# Fitting a minibinder to the ribonuclease VapC

Our target was VapC, a bacterial ribonuclease. The site was a helical surface where hydrophobic side chains lay among charged ones, most of them acidic.

Target sequence: MIVLDTTVLVYAVGDAHEYREPCRRLIAAIESGVVDATTTHQAVQEFAHVRARRRSRADAVELATAYIDLLSPLLTVDEADLAGGLQLFGGHERLGAFDAVLCASALAADAAVISADRAFAGIPGLRHVVPDADGVGSLLDSDARSTGAESRRAVPRPRSHRRR

Starting minibinder, 77 residues: MKFKNPKDQEIYEAFLSAIEKLGAEELVEDFEAVAPGIFTNKEEQVYIYWFRAFLLWRGVDVSSERIREFIEEFRKQ

This is the structural model for those sequences.
Amino acid sequence: MIVLDTTVLVYAVGDAHEYREPCRRLIAAIESGVVDATTTHQAVQEFAHVRARRRSRADAVELATAYIDLLSPLLTVDEADLAGGLQLFGGHERLGAFDAVLCASALAADAAVISADRAFAGIPGLRHVVPDADGVGSLLDSDARSTGAESRRAVPRPRSHRRR
Amino acid sequence: MKFKNPKDQEIYEAFLSAIEKLGAEELVEDFEAVAPGIFTNKEEQVYIYWFRAFLLWRGVDVSSERIREFIEEFRKQ
């Protein structure tokens, strides 16, 4: 399972950028069920804020609503995740408070973080992937192979709590 | 594809018609694959927002207003 941060959500619908097409490819793979992905409530809130400033509130609500539907169930940040995120924030000067809490939620879910922000790379125990062509390509190859092997031999599990 | 909810069936068919009118027929396979998970007795506005995002994520930029027009045009047929 992967956790998308706000940067992936923004690039997939944003202006031309080297990350736009890889992020679109990743989103399409998630929608097709090839990749198991989610995000936090806070990441969607931040997306809506950024998108509204660039376009309009109506535009942001439309796309944020679609992202909620795509990525549900979202990770609920509980008080333990918040406390753990604040410890990460205090110990890593390059990491913003919202990103630190996203890290804590991802670690608790045993999930990789997909983000254009390289500050995630310095977090011990966290798997971080930059959503460029190589990073997305590696995710799709690894996840498709793992899913294929797992599906043929694994005992069925509930879909609502997807795991790698 | 057949959905039990007649409203869902109508909007689903309107969106298929829209893809054809937009000249985006390469998206039909993806649309048909994801539709069963989408059309689950939701409000029309949720479907419009989803369809706009579905298209935009695949490089087709169509406004929600245009999508509403597609639905209205389909209903008049």

None of these binders was made or assayed, so all structures and binding effects are predictions. At each step, a script made substitutions in the best design so far, which we'll call the parent sequence.

## Step 1: K42R + A53G + L56G

In the binder's third helix, Leu56 rested against target Val13 and Leu63, while Ala53 only grazed target Leu63 and Ala66. Binder Lys42, in a loop, had no lasting partner.

The variant came out far behind in the prediction and could not be placed reliably on the target. The glycines may have both removed hydrophobic contact and loosened the helix.

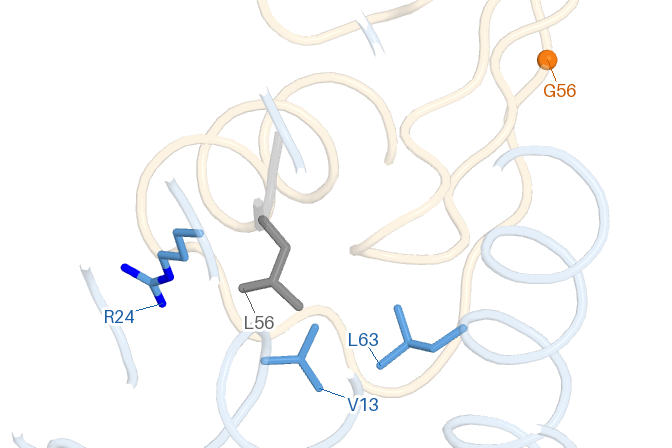
L56G laid onto the parent's pose, with the old side chain gray, the new residue orange, and target Val13, Arg24 and Leu63 blue. Only one of the repeated predictions is pictured each time, with dashes for its possible hydrogen bonds; the text goes by what most predictions agree on, which may be fewer bonds.

## Step 2: K42E + R52N

The loop lysine changed alongside binder Arg52, which formed salt bridges with target Asp59 and Glu62 and leaned on Leu63, despite the target's positive Arg51 nearby.

Predicted affinity fell sharply, and no convincing complex emerged. Asparagine, short and neutral, probably could not replace those bridges, though a glutamate at position 42 may also have hurt.

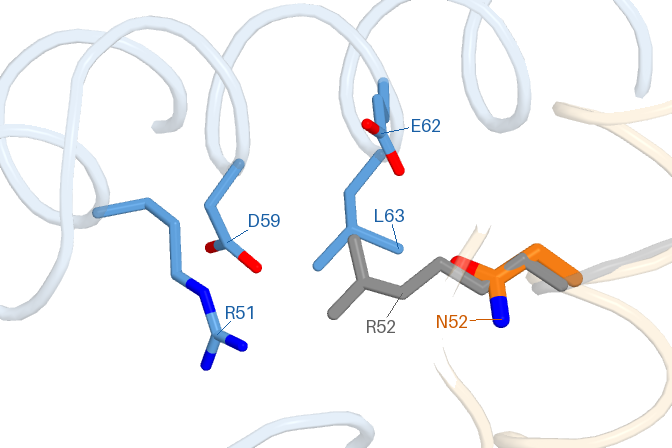
R52N on the parent's pose, with target Arg51, Asp59, Glu62 and Leu63.

## Step 3: K42R + R52L

Here the binder's loop kept its positive charge, while leucine replaced the salt-bridging Arg52.

This pair was predicted to be strongly deleterious, leaving the binding mode uncertain. Leucine might suit the target's Leu63, but it offers the neighboring carboxylates nothing.

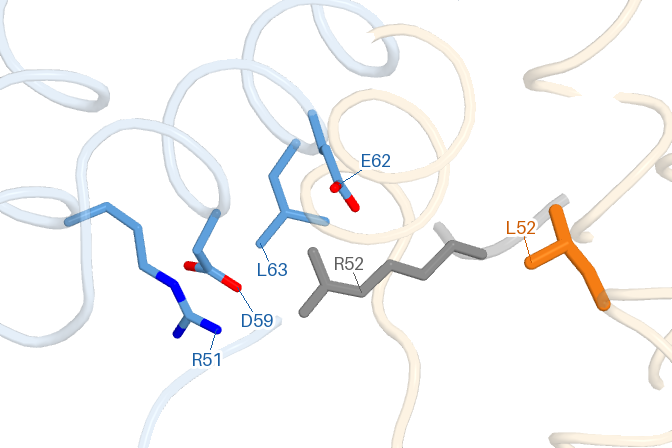
R52L on the parent's pose, beside target Arg51, Asp59, Glu62 and Leu63.

## Step 4: V34I + K42I + R52Q

Binder Val34, which touched target Glu31, became isoleucine, as did the unengaged Lys42. Glutamine took over from Arg52 opposite the target's acidic pair.

The design was predicted to bind far worse, with no dependable placement. Glutamine can donate hydrogen bonds but lacks charge, a plausible explanation that we cannot separate from the isoleucines.

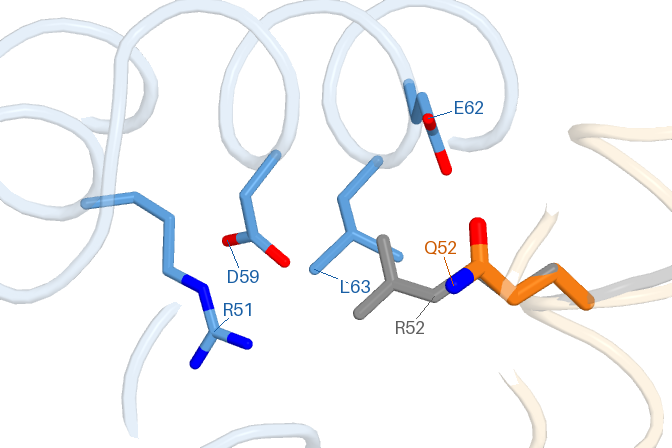
R52Q overlaid on the parent's pose, near target Arg51, Asp59, Glu62 and Leu63.

## Step 5: R52N + S64A

Both of these binder residues engaged target Glu62, Arg52 through a salt bridge and Ser64, in the fourth helix, through a hydrogen bond.

The predicted effect was strongly negative, and the interface was unresolved. Lys42 was untouched this time, which pointed toward losing Arg52 as the recurring problem.

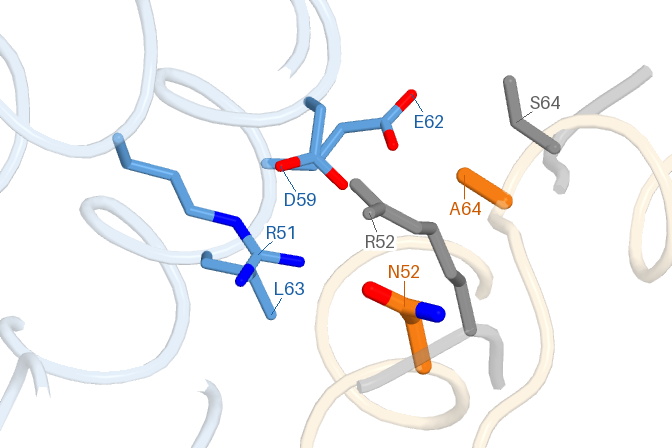
R52N + S64A, with target Arg51, Asp59, Glu62 and Leu63.

## Step 6: Y49F + R52Q

Binder Tyr49, in the third helix, lay against target Glu62 and Thr65. It gave up its hydroxyl, while the bridging Arg52 became glutamine.

This variant finished far behind in the prediction, without a trustworthy pose. With the aromatic ring preserved, the missing arginine seemed the likelier cause.

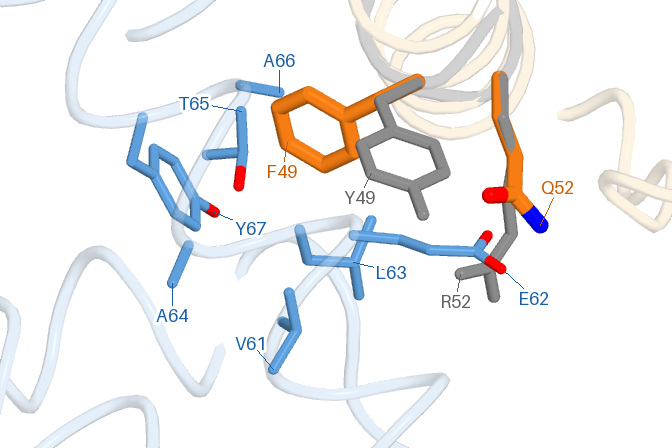
Y49F + R52Q on the parent's pose, along target Val61 through Tyr67.

## Step 7: G37S + Q45N + W50R

Binder Trp50, also in the third helix, donated a hydrogen bond to target Glu31. Neither Gly37 nor Gln45 of the binder touched the target consistently.

Predicted affinity rose, and this became the parent sequence. The new Arg50 formed a salt bridge with target Asp69, while Ser37 and Asn45 stayed unengaged. Pairing with another acid plausibly explained the gain, although no variant isolated it.

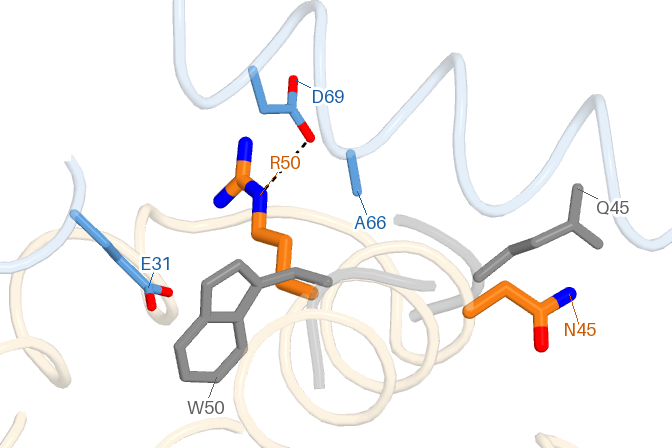
W50R + Q45N, with target Glu31, Ala66 and Asp69.

## Step 8: F3L + A24H

Binder Phe3 sat in a loop and Ala24 in the second helix, neither with a regular target partner.

The pair was predicted to be neutral, so the parent sequence stayed. The replacements found no partners either, presumably why little changed.

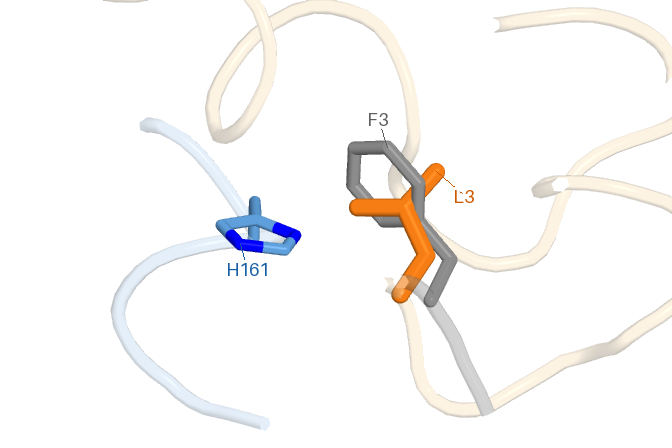
F3L, with target His161.

## Step 9: Y49K + R50K + R52L

Along the binder's third helix, Tyr49 now touched target Glu62, Arg50 paired with Asp69, and Arg52 still bridged Asp59 and Glu62.

With all three replaced, predicted affinity dropped steeply, and no clear arrangement remained. The lysines evidently did not compensate, suggesting that the position and shape of a positive side chain mattered.

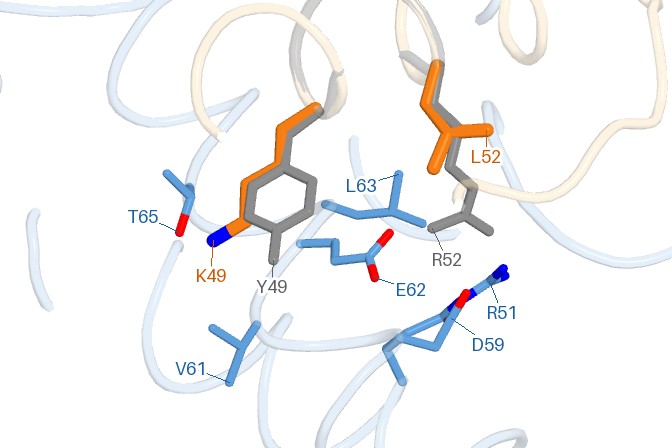
R52L + Y49K on the parent's pose, with target Arg51, Asp59, Glu62, Leu63 and Thr65.

## Step 10: Y49H + W57Q + R58L

Binder Trp57 nestled among target Ile27, Glu31, Ala66, Tyr67 and Leu70, hydrogen-bonding to Tyr67. Its neighbor Arg58 touched target Ala28 and paired with Glu31, while binder Tyr49 met Glu62.

These substitutions were predicted to be highly deleterious, and the binder's position became uncertain. Glutamine probably could not cover the hydrophobic patch as tryptophan had, and leucine cannot form a salt bridge, but the individual costs remained unknown.

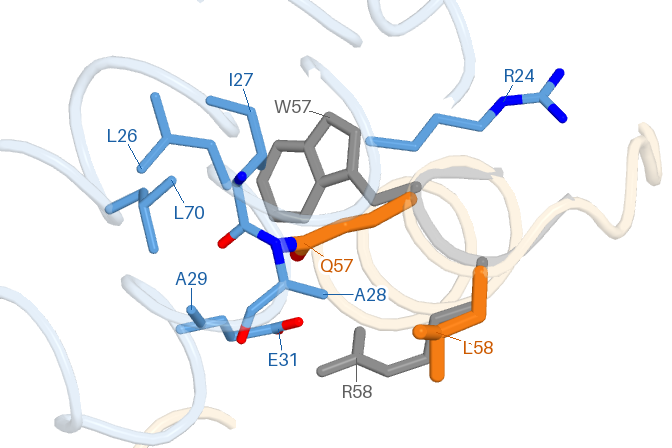
W57Q + R58L on the parent's pose, with target residues including Ile27, Ala28, Glu31 and Leu70.

## Step 11: V34N + R52A + L56F

On the binder, Val34 turned polar beside target Glu31, Arg52 shrank away from its acidic partners, and Leu56 grew aromatic against target Val13 and Leu63.

The prediction put this design far behind, with no reliable complex. Losing Arg52 may have sufficed, so we learned little about the other substitutions.

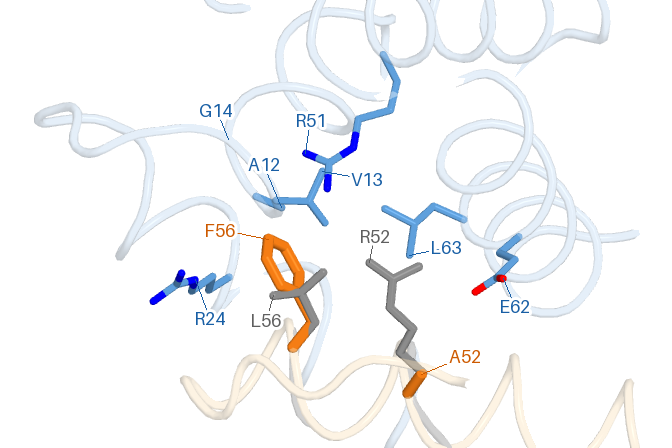
R52A + L56F on the parent's pose, with target residues including Val13, Arg51, Glu62 and Leu63.

## Step 12: K4E + R66E

This step reversed the charges of binder Lys4, in a loop, and Arg66, in the fourth helix. Neither had a persistent target contact.

The variant came out ahead in the prediction and became the parent sequence. The glutamates did not engage the target, but binder Tyr49 gained contact with target Thr65 and Ala66 and a hydrogen bond to Asp69. The effect was presumably indirect, and the contacts did not reveal how it arose.

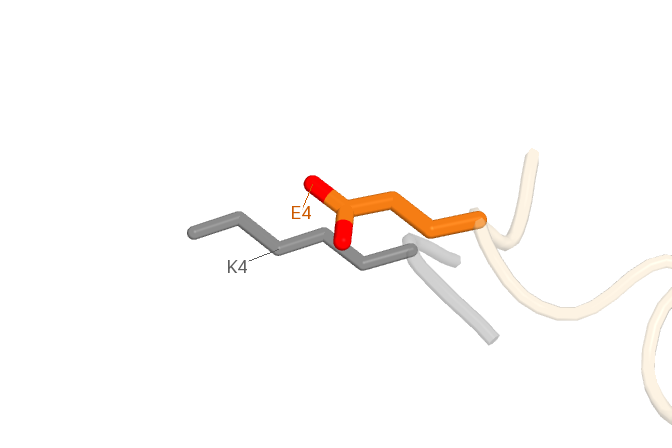
K4E, with no target residue close enough to draw.

## Step 13: V34A + W57R + R58Q

Binder Val34, Trp57 and Arg58 all met target Glu31. Trp57 also covered the patch around target Ile27 and Leu70, and Arg58 now hydrogen-bonded to target Ser32.

Binding was predicted to be much worse, and no credible pose appeared. Even on this acidic site, arginine probably made a poor replacement for an aromatic ring, though the accompanying substitutions could share the blame.

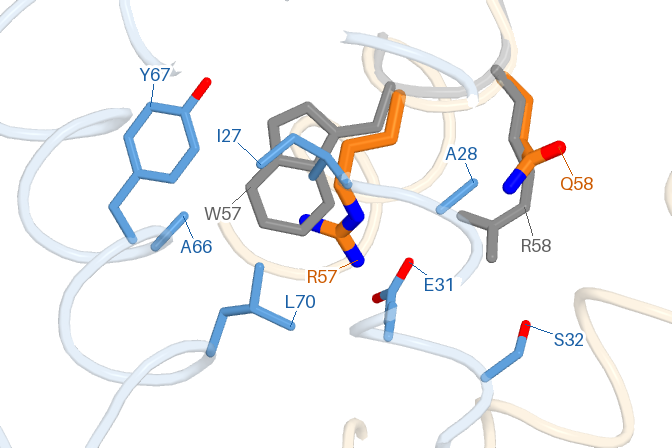
W57R + R58Q on the parent's pose, with target Ile27, Ala28, Glu31, Ser32, Ala66, Tyr67 and Leu70.

## Step 14: A24H + V28I + K76A

Binder Ala24 and Val28, in the second helix, and Lys76, in the fourth, all lacked stable target contacts.

Predicted affinity held about level, and the parent sequence was retained. The new residues stayed unengaged. Binder Trp57 lost its hydrogen bond to target Tyr67, hinting that this bond was dispensable.

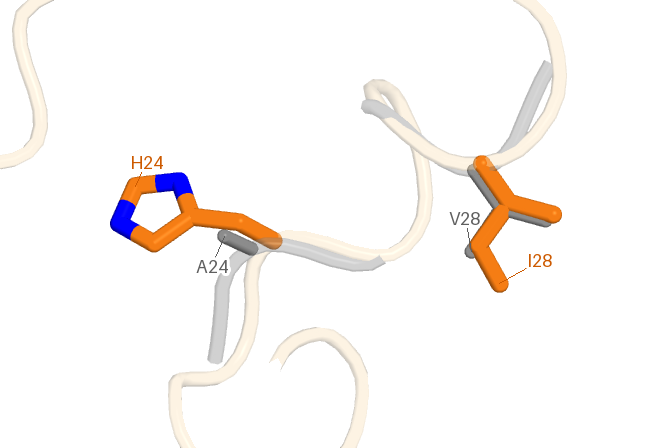
A24H + V28I, with no target residue within drawing distance.

## Step 15: R52L + F54Y + L56M

In the binder's third helix, Phe54 lay against target Glu31, Leu56 against Val13 and Leu63, and Arg52 against Leu63 and the acidic pair.

The predicted effect was large and negative, with no well-defined interface. The other substitutions were conservative, so suspicion again fell on removing Arg52.

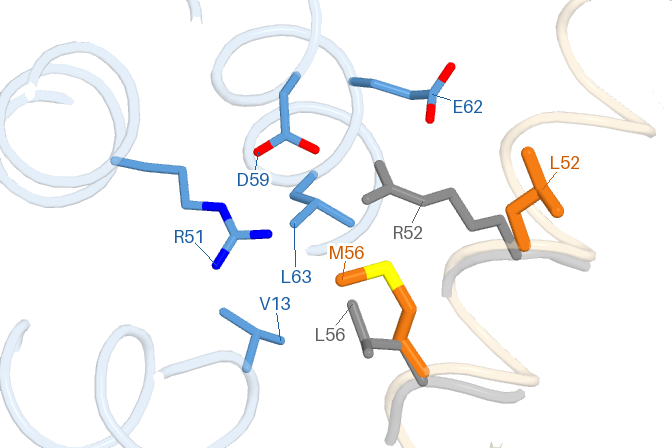
L56M + R52L on the parent's pose, with target Val13, Arg51, Asp59, Glu62 and Leu63.

## Step 16: R50Y + L56M

Tyrosine replaced binder Arg50, the partner of target Asp69, and methionine replaced Leu56 beside target Val13 and Leu63.

The design came out about even in the prediction and was not carried forward. Tyr50 hydrogen-bonded to target Glu31 and touched Ala66, Asp69 and Leu70. Met56 kept leucine's contacts and added a backbone hydrogen bond with target Arg24.

Elsewhere, binder Lys42 paired with target Asp69, but binder Tyr49 lost its Ala66 contact and Asp69 hydrogen bond, and binder Phe54 left Glu31. Gains and losses may have cancelled.

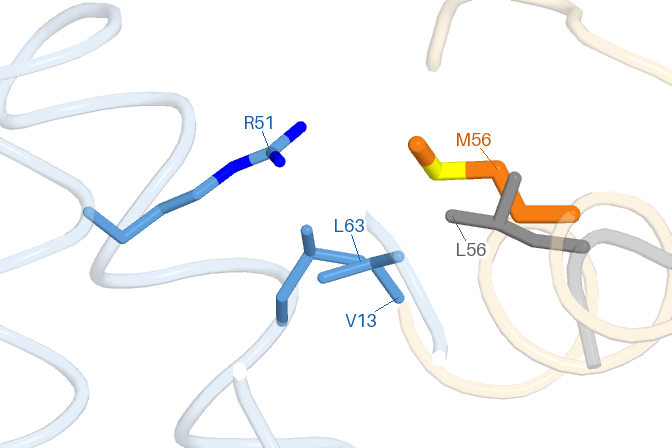
L56M, with target Val13, Arg51 and Leu63.

## K4E + G37S + Q45N + W50R + R66E

The best design combined steps 7 and 12. It was predicted to bind far better than the start, with a confidently modelled interface.

Final sequence: MKFENPKDQEIYEAFLSAIEKLGAEELVEDFEAVAPSIFTNKEENVYIYRFRAFLLWRGVDVSSEEIREFIEEFRKQ

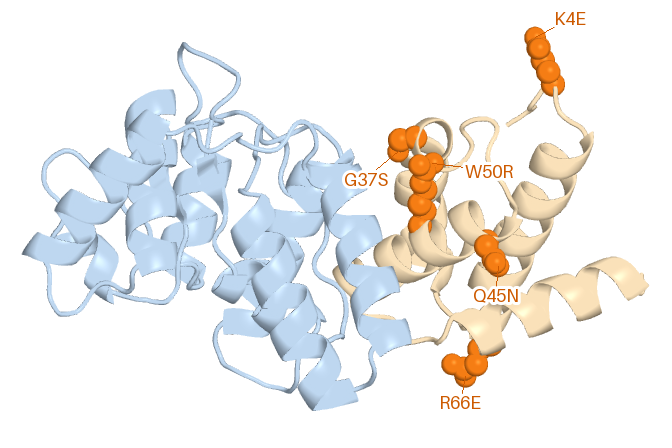
The final complex, with the target pale blue, the binder pale orange, and side chains that differ from the start as orange spheres.

So what does VapC want from a binder? The predictions favor an interface carried by the third helix, with Arg52 facing target Asp59 and Glu62, Trp57 covering the patch around target Ile27, Tyr67 and Leu70, and Arg58 pairing with target Glu31.

Around these, they favor a hydrophobic leucine or methionine at binder position 56, Tyr49 along the target's Glu62 to Asp69 stretch, and arginine at position 50, where tyrosine was also tolerated alongside Met56. Binder Val34, Phe54 and Ser64 supplied supporting contacts, and positions outside the interface could help too.

The predictions argue against replacing Arg52, replacing Trp57 and Arg58 together, or putting glycines into the third helix. Because substitutions always came in groups, each of these lessons is an inference, and the best supported is to keep Arg52.